Nanobody substitutions against a winged helix-turn-helix protein

The target was a protein containing a winged helix-turn-helix domain, and the sequence used may represent only one domain of it. The site was a largely helical surface with neighboring loops, and the binder was a 121-residue nanobody (VHH). All structures and binding changes described here came from computational prediction, not from measurement.

Target sequence: MHALARRDDPITSHQAAEEVEASGRAASQRQICLLEVWKNPGQTAAEIAAATGLERHVPSRRLPELRKARLVKSGPVRRCTVTGNPSMTWLPMRSEEVSA

Starting nanobody: QVQLVESGGGLVQAGGSLRLSCAASGRIFSNDYMGWFRQAPGKEREFVAVVKWSDGSTDYAHSVKGRFTISRDNAKNTVYLQMNSLKPEDTAVYYCAVNSLSGSGTLGAYWGQGTQVTVSS

Folding the sequences together gives this model.
């Protein structure tokens, strides 16, 4: 859609600004999660949130995106130190699993 | 598509220093990370250091913090790893990588072929 948005329409301009902010926030959150997985492999999503200061559910949303891109992988399930529940752990991709 | 060429590896005595370079051909986007990983024989590839392309912010593995410094030169599409106070356990093949963390359809990684670093005791 190329139609010039009415510049007087504050809803349209506000929605565009909100979408840019959300996209940037998700990219920053993926960065934080990926680095934490690299530095301290084998944490659950809740443990990553606690270690990084991210809101509790953010790593649960970002880590599957990173897995789809083959930047991280799932590890063994273990009891999470934050929730007390069995939870998936997260690991860096191993060298033989990295695509060229 | 990005091609990465590492250089600067070699043999050095413990306590010595080396500087690695990685030149990228192709486009590096503002939200990409560029950095270094290493793999010792019989071990998994591990994170060493990264720099975010847009703002130059850095992060390091705990094992190298305070000894290694990553830097970038945007004009040359190049990152450097200054490795000081080298130890035999730093012996590994060092790989340069570009990791895209922006956009849902563009996430991914590109790797160089690696450069050998050997630290003799």
């Amino acid at each position: 859609m190329h139609a010039l948005a009415r510049r007087d329409d504050p809803i349209t301009s506000h929605q565009a600004a909100e979408e840019v902010e959300a996209s940037g926030r998700a990219a920053s959150q993926r960065q934080i999660c990926l680095l934490e997985v690299w530095k301290n492999p084998g944490q659950t999503a809740a443990e990553i949130a606690a270690a990084t200061g991210l809101e509790r559910h953010v790593p649960s949303r970002r880590l599957p995106e990173l897995r789809k891109a083959r930047l991280v992988k799932s590890g063994p399930v273990r009891r999470c130190t934050v929730t007390g529940n069995p939870s998936m752990t997260w690991l860096p991709m191993r060298s033989e699993e990295v695509s060229a | 598509q990005v091609q990465l060429v590492e250089s600067g590896g070699g043999l050095v005595q413990a306590g010595g220093s080396l500087r690695l370079s990685c030149a990228a051909s192709g486009r590096i986007f503002s939200n990409d990370y560029m950095g270094w990983f290493r793999q010792a024989p019989g071990k998994e590839r591990e994170f060493v250091a990264v720099v975010k392309w847009s703002d130059g912010s850095t992060d390091y593995a705990h094992s190298v913090k305070g000894r290694f410094t990553i830097s970038r030169d945007n004009a040359k599409n190049t990152v450097y790893l200054q490795m000081n106070s080298l130890k035999p356990e730093d012996t590994a093949v060092y790989y340069c990588a570009v990791n895209s963390l922006s956009g849902s359809g563009t996430l991914g990684a590109y790797w160089g072929q690696g450069t050998q670093v050997t630290v003799s005791s």

Residues are numbered sequentially along each chain, not by an antibody scheme. In the starting model, the nanobody's Tyr33 and Lys52 hydrogen bonded to target Gln31, and its Asp59 formed a salt bridge with target Lys39. Nanobody Phe37, Phe47, Val50 and Asn99 gathered around target Trp38, while Leu101 and Leu107 of CDR3 lay toward target Arg30. Each variant carried one substitution and was compared with the parent sequence, meaning the best design up to that point.

Changing leucine 107 to histidine, in CDR3, was predicted to be destabilizing for binding. The leucine had rested against target Arg30 and Ala69. The variant could not be placed on the target with confidence, so the histidine's contacts were unknown.

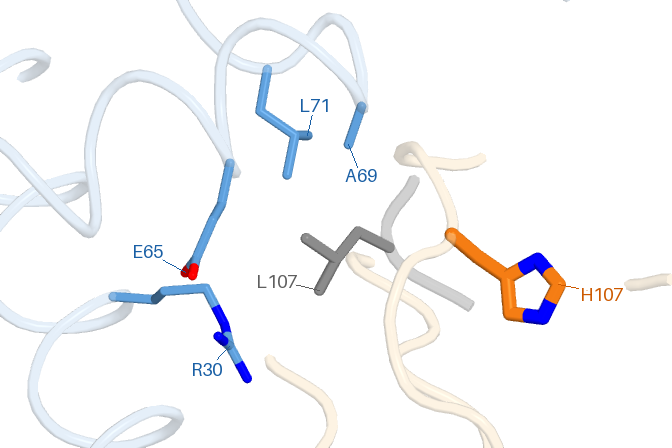
Leucine 107 to histidine, overlaid on the parent's pose near target Arg30, Glu65, Ala69 and Leu71, with the old side chain in gray, the new one in orange and target residues in blue. In every panel, a dashed line is a polar contact in that particular model; a bond that most other predictions lack is treated as absent in the text.

With leucine 107 changed to threonine, binding was likely to be poorer. Again no reliable pose emerged. Threonine is shorter and more polar than leucine, so the starting design may have depended on nonpolar contact with target Arg30 and Ala69.

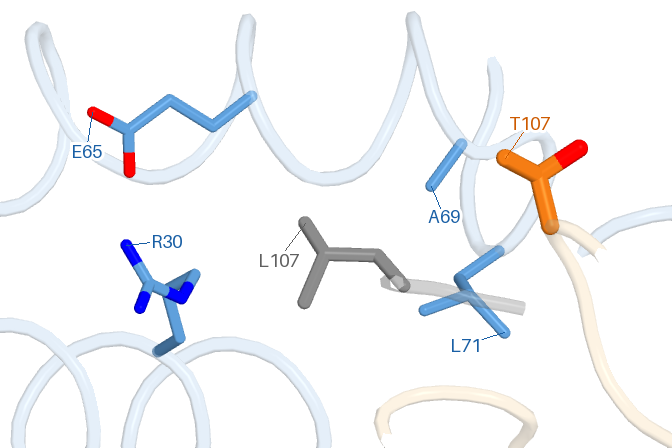
Leucine 107 to threonine, overlaid on the parent's pose near target Arg30, Glu65, Ala69 and Leu71.

The asparagine 99 to leucine variant, also in CDR3, was a stronger predicted binder than the parent sequence. The asparagine had touched only target Trp38, whereas the leucine packed against Gln31, Leu34, Leu35 and Trp38, and its backbone hydrogen bonded to Gln31. A nonpolar side chain probably suited this leucine-rich patch better than an amide. The pose shifted, bringing nanobody Leu101 onto target Ala27 and Leu107 onto target Gln31 and Leu34, while framework contacts with target Trp38, Arg94 and Ser95 were lost. This variant became the parent sequence.

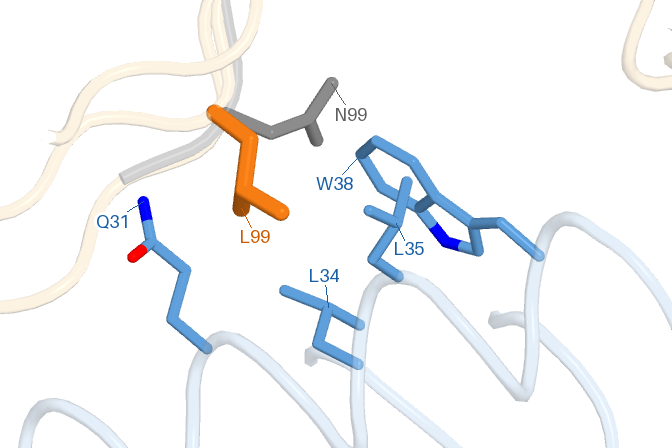
Asparagine 99 to leucine among target Gln31, Leu34, Leu35 and Trp38, with the old binder overlaid on the new pose.

Leucine 107 to serine gave a binder likely on par with the parent sequence. The leucine had been touching target Arg30, Gln31, Leu34 and Leu71, and the serine kept no lasting contact. The pose adjusted, with nanobody Leu101 moving from target Ala27 to Arg30. Position 107 may have mattered less once Leu99 was present, although histidine and threonine were not retested in that background.

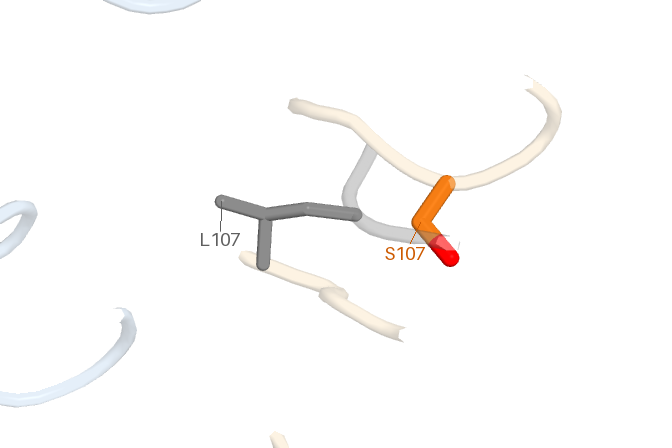
Leucine 107 to serine, with the old binder overlaid on the new pose and no target residue near enough to draw.

When threonine 106 in CDR3 was changed to phenylalanine, the predicted result was impaired binding. Neither residue made a stable contact with the target, but nanobody Leu107 lost target Gln31 and Leu34, and nanobody Ala109 lost target Trp38. The bulky ring may have disturbed how the loop presented these neighbors.

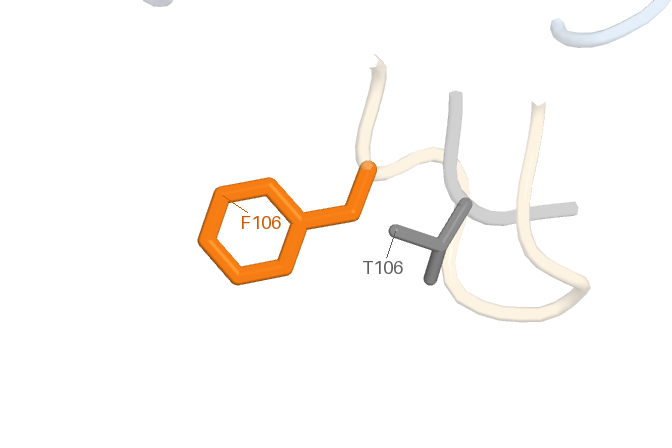
Threonine 106 to phenylalanine, with no target residue near enough to draw.

On changing leucine 99 to arginine, predicted binding declined sharply. The leucine had sat among target Gln31, Leu34, Leu35 and Trp38, and the variant had no dependable pose. A long, charged side chain was presumably hard to accommodate on this mostly nonpolar surface.

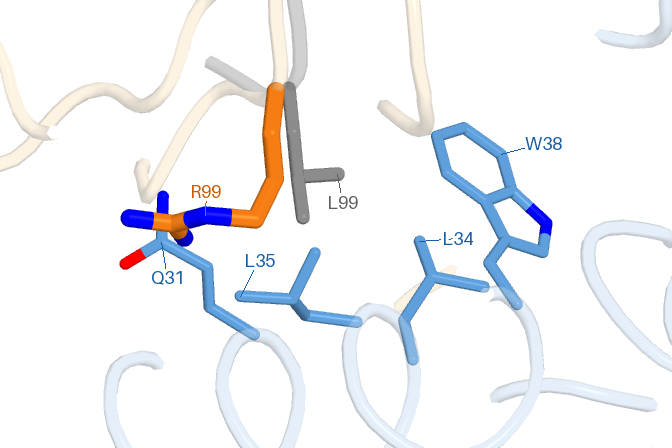
Leucine 99 to arginine, overlaid on the parent's pose near target Gln31, Leu34, Leu35 and Trp38.

Changing alanine 109 to methionine, in CDR3, was predicted to be stabilizing for binding. The alanine had reached only target Trp38, while the methionine reached both Trp38 and Leu34. Its flexible, nonpolar chain plausibly covered more of the same hydrophobic patch. The pose shifted and the framework gained contacts: nanobody Glu44 packed against target Arg94, and nanobody Arg45 met target Trp38 and formed a backbone hydrogen bond with Arg94. This variant, carrying Leu99 and Met109, became the parent sequence.

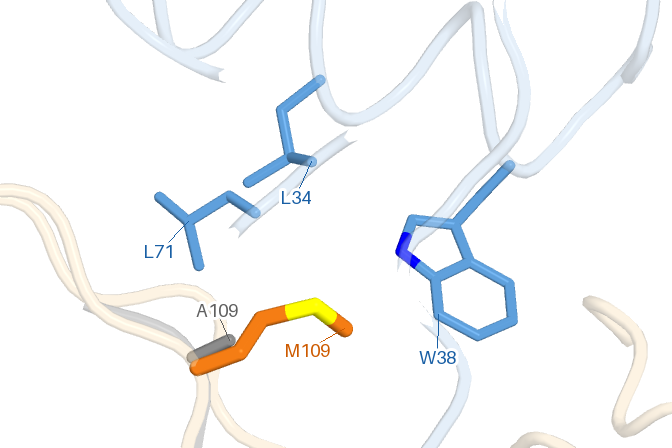
Alanine 109 to methionine beside target Leu34, Trp38 and Leu71.

With leucine 99 changed to glycine, binding was likely to be much poorer. In this parent the leucine lay against target Gln31 and Leu34, and glycine, having no side chain, held neither. The pose moved, and although nanobody Val50 gained target Trp38, Met109 lost target Leu34 and Arg45 lost target Trp38 and Arg94. Leu99 therefore seemed to support contacts beyond its own.

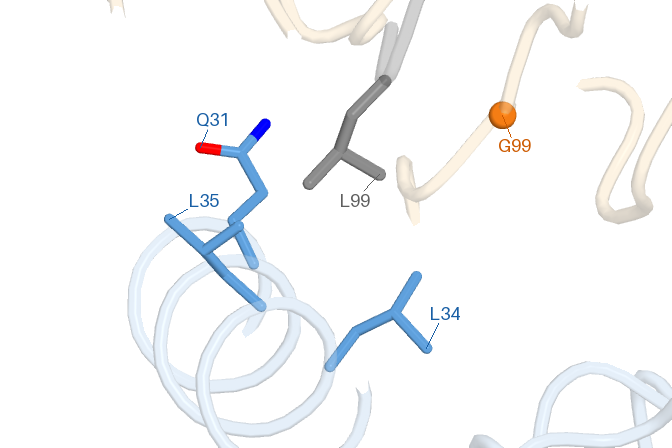
Leucine 99 to glycine beside target Gln31, Leu34 and Leu35.

The tyrosine 110 to valine variant, at the end of CDR3, was about equal to the parent sequence in predicted binding. Neither side chain engaged the target consistently, which may explain the tolerance. The pose shifted and nanobody Leu99 lost target Leu34, without an evident cost.

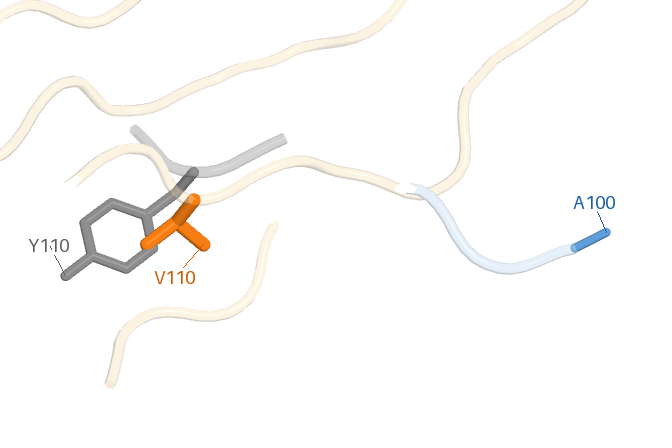
Tyrosine 110 to valine near target Ala100.

Glycine 105 to tryptophan, in CDR3, gave a binder likely comparable to the parent sequence. The glycine had only grazed target Ala27 and Arg30, and in a shifted pose the tryptophan lay against target Ser23. A large ring probably had little to gain from a small polar residue at the edge of the site.

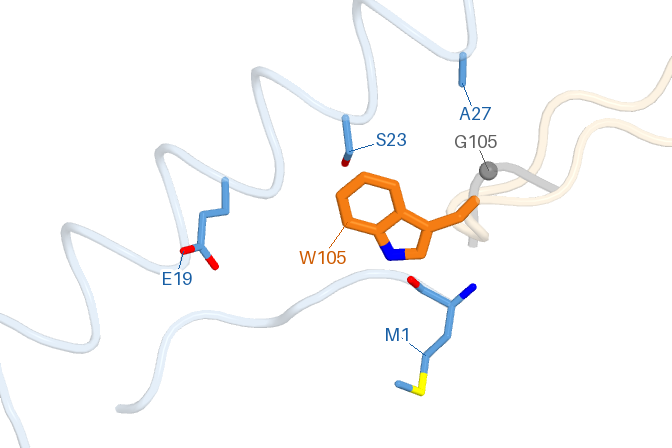
Glycine 105 to tryptophan near target Met1, Glu19, Ser23 and Ala27.

When leucine 99 was changed to serine, the predicted result was impaired binding. The serine hydrogen bonded to target Gln31 through both backbone and side chain, but gave up the leucine's packing against Gln31 and Leu34. Nanobody Arg45 also lost its backbone hydrogen bond with target Arg94. The new bonds may explain why serine cost less than glycine, but they apparently could not replace nonpolar contact.

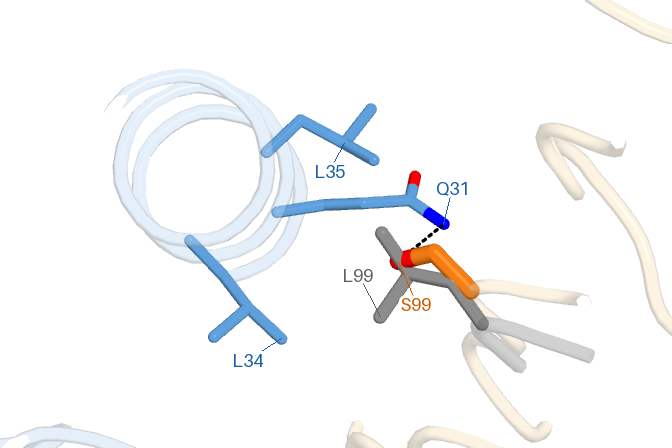
Leucine 99 to serine beside target Gln31, Leu34 and Leu35.

On changing threonine 106 to glutamine, predicted binding held steady. Neither residue had a persistent contact with the target. Set beside the phenylalanine result in the earlier parent, this suggested that the position accepted a flexible polar side chain more readily than an aromatic one.

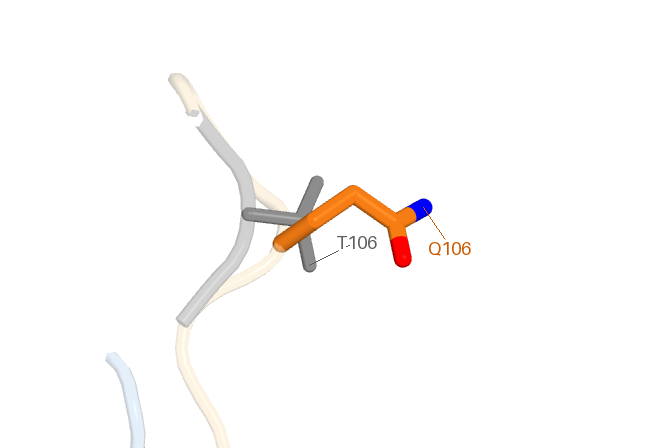
Threonine 106 to glutamine, with the old binder overlaid on the new pose and no target residue near enough to draw.

Changing leucine 99 to tyrosine was predicted to be strongly destabilizing for binding. The tyrosine kept target Leu34 but lost Gln31, and nanobody Met109 no longer reached Leu34. The rigid ring may have been too large to share that surface with the methionine. Since smaller, polar and charged residues had also fared worse, the position appeared to need both leucine's size and its nonpolar character.

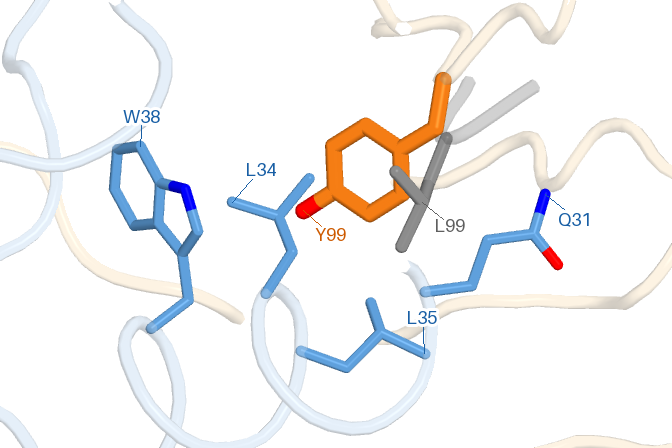
Leucine 99 to tyrosine among target Gln31, Leu34, Leu35 and Trp38.

With aspartate 59 in CDR2 changed to asparagine, binding was likely to be comparable. The salt bridge with target Lys39 gave way to a hydrogen bond and packing against the same lysine. A neutral polar partner seemed to serve as well as a charged one.

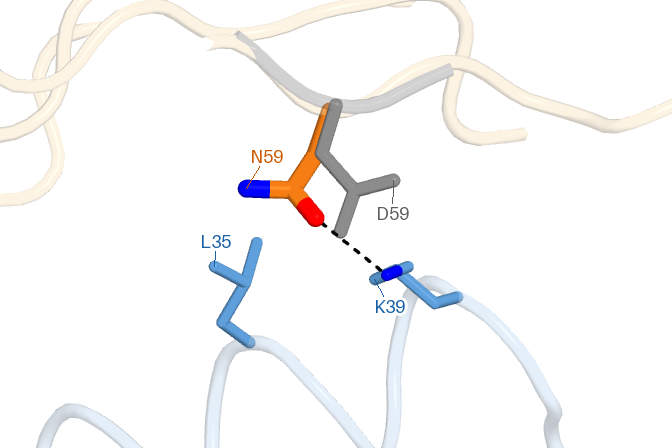
Aspartate 59 to asparagine near target Leu35 and Lys39.

The tyrosine 33 to tryptophan variant, in CDR1, matched the parent sequence in predicted binding. Both rings lay against target Gln31 and Leu35, so the larger one apparently did the same job without finding a new partner.

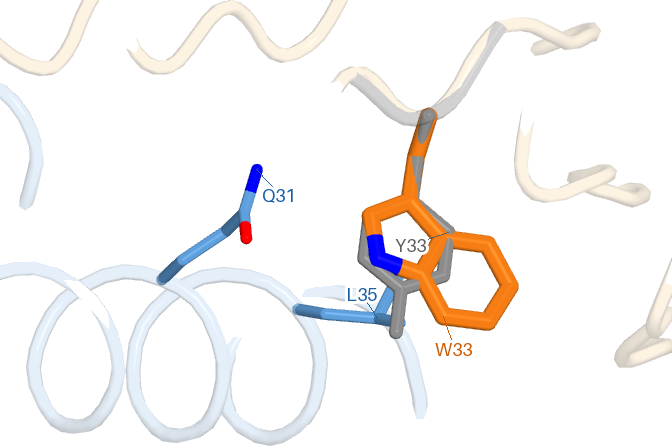
Tyrosine 33 to tryptophan beside target Gln31 and Leu35.

Methionine 109 to glycine gave a binder likely much poorer than the parent sequence. The contacts with target Leu34 and Trp38 disappeared and the pose shifted. Together with the alanine comparison, this pointed to a need for a side chain long enough to reach both, though glycine may also have loosened the loop.

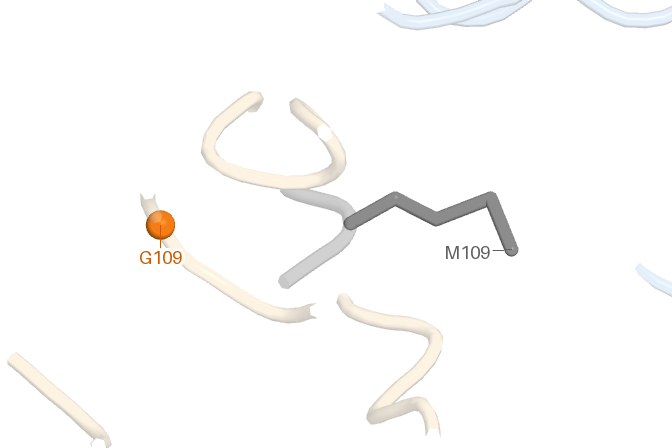
Methionine 109 to glycine, with the old binder overlaid on the new pose and no target residue near enough to draw.

The best design overall carried two substitutions, asparagine 99 to leucine and alanine 109 to methionine. It was predicted to bind far better than the starting nanobody, and its interface was modelled with moderate confidence.

Final nanobody: QVQLVESGGGLVQAGGSLRLSCAASGRIFSNDYMGWFRQAPGKEREFVAVVKWSDGSTDYAHSVKGRFTISRDNAKNTVYLQMNSLKPEDTAVYYCAVLSLSGSGTLGMYWGQGTQVTVSS

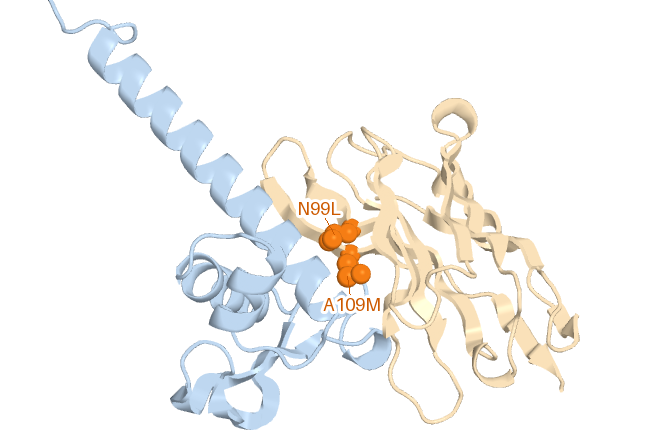
The final complex, with the target in pale blue, the nanobody in pale orange and the substituted side chains as orange spheres.

The predictions favored a binder that covered target Gln31, Leu34, Leu35 and Trp38 with well-fitted, mostly nonpolar side chains. CDR3 positions 99 and 109 carried the gains, with a medium-sized aliphatic leucine at 99 and a long, flexible methionine at 109. Around them, nanobody Phe37, Arg45 and Trp111 contacted target Trp38, and Glu44 and Arg45 held target Arg94. Either tyrosine or tryptophan served at position 33, and either aspartate or asparagine at 59, while the substitutions tried at 105 and 110 made little difference. The predictions disfavored small, polar, charged or aromatic residues at 99, glycine at 109 and phenylalanine at 106. Leucine remained the safer choice at 107, where histidine and threonine weakened predicted binding in the starting design, although serine was tolerated alongside Leu99.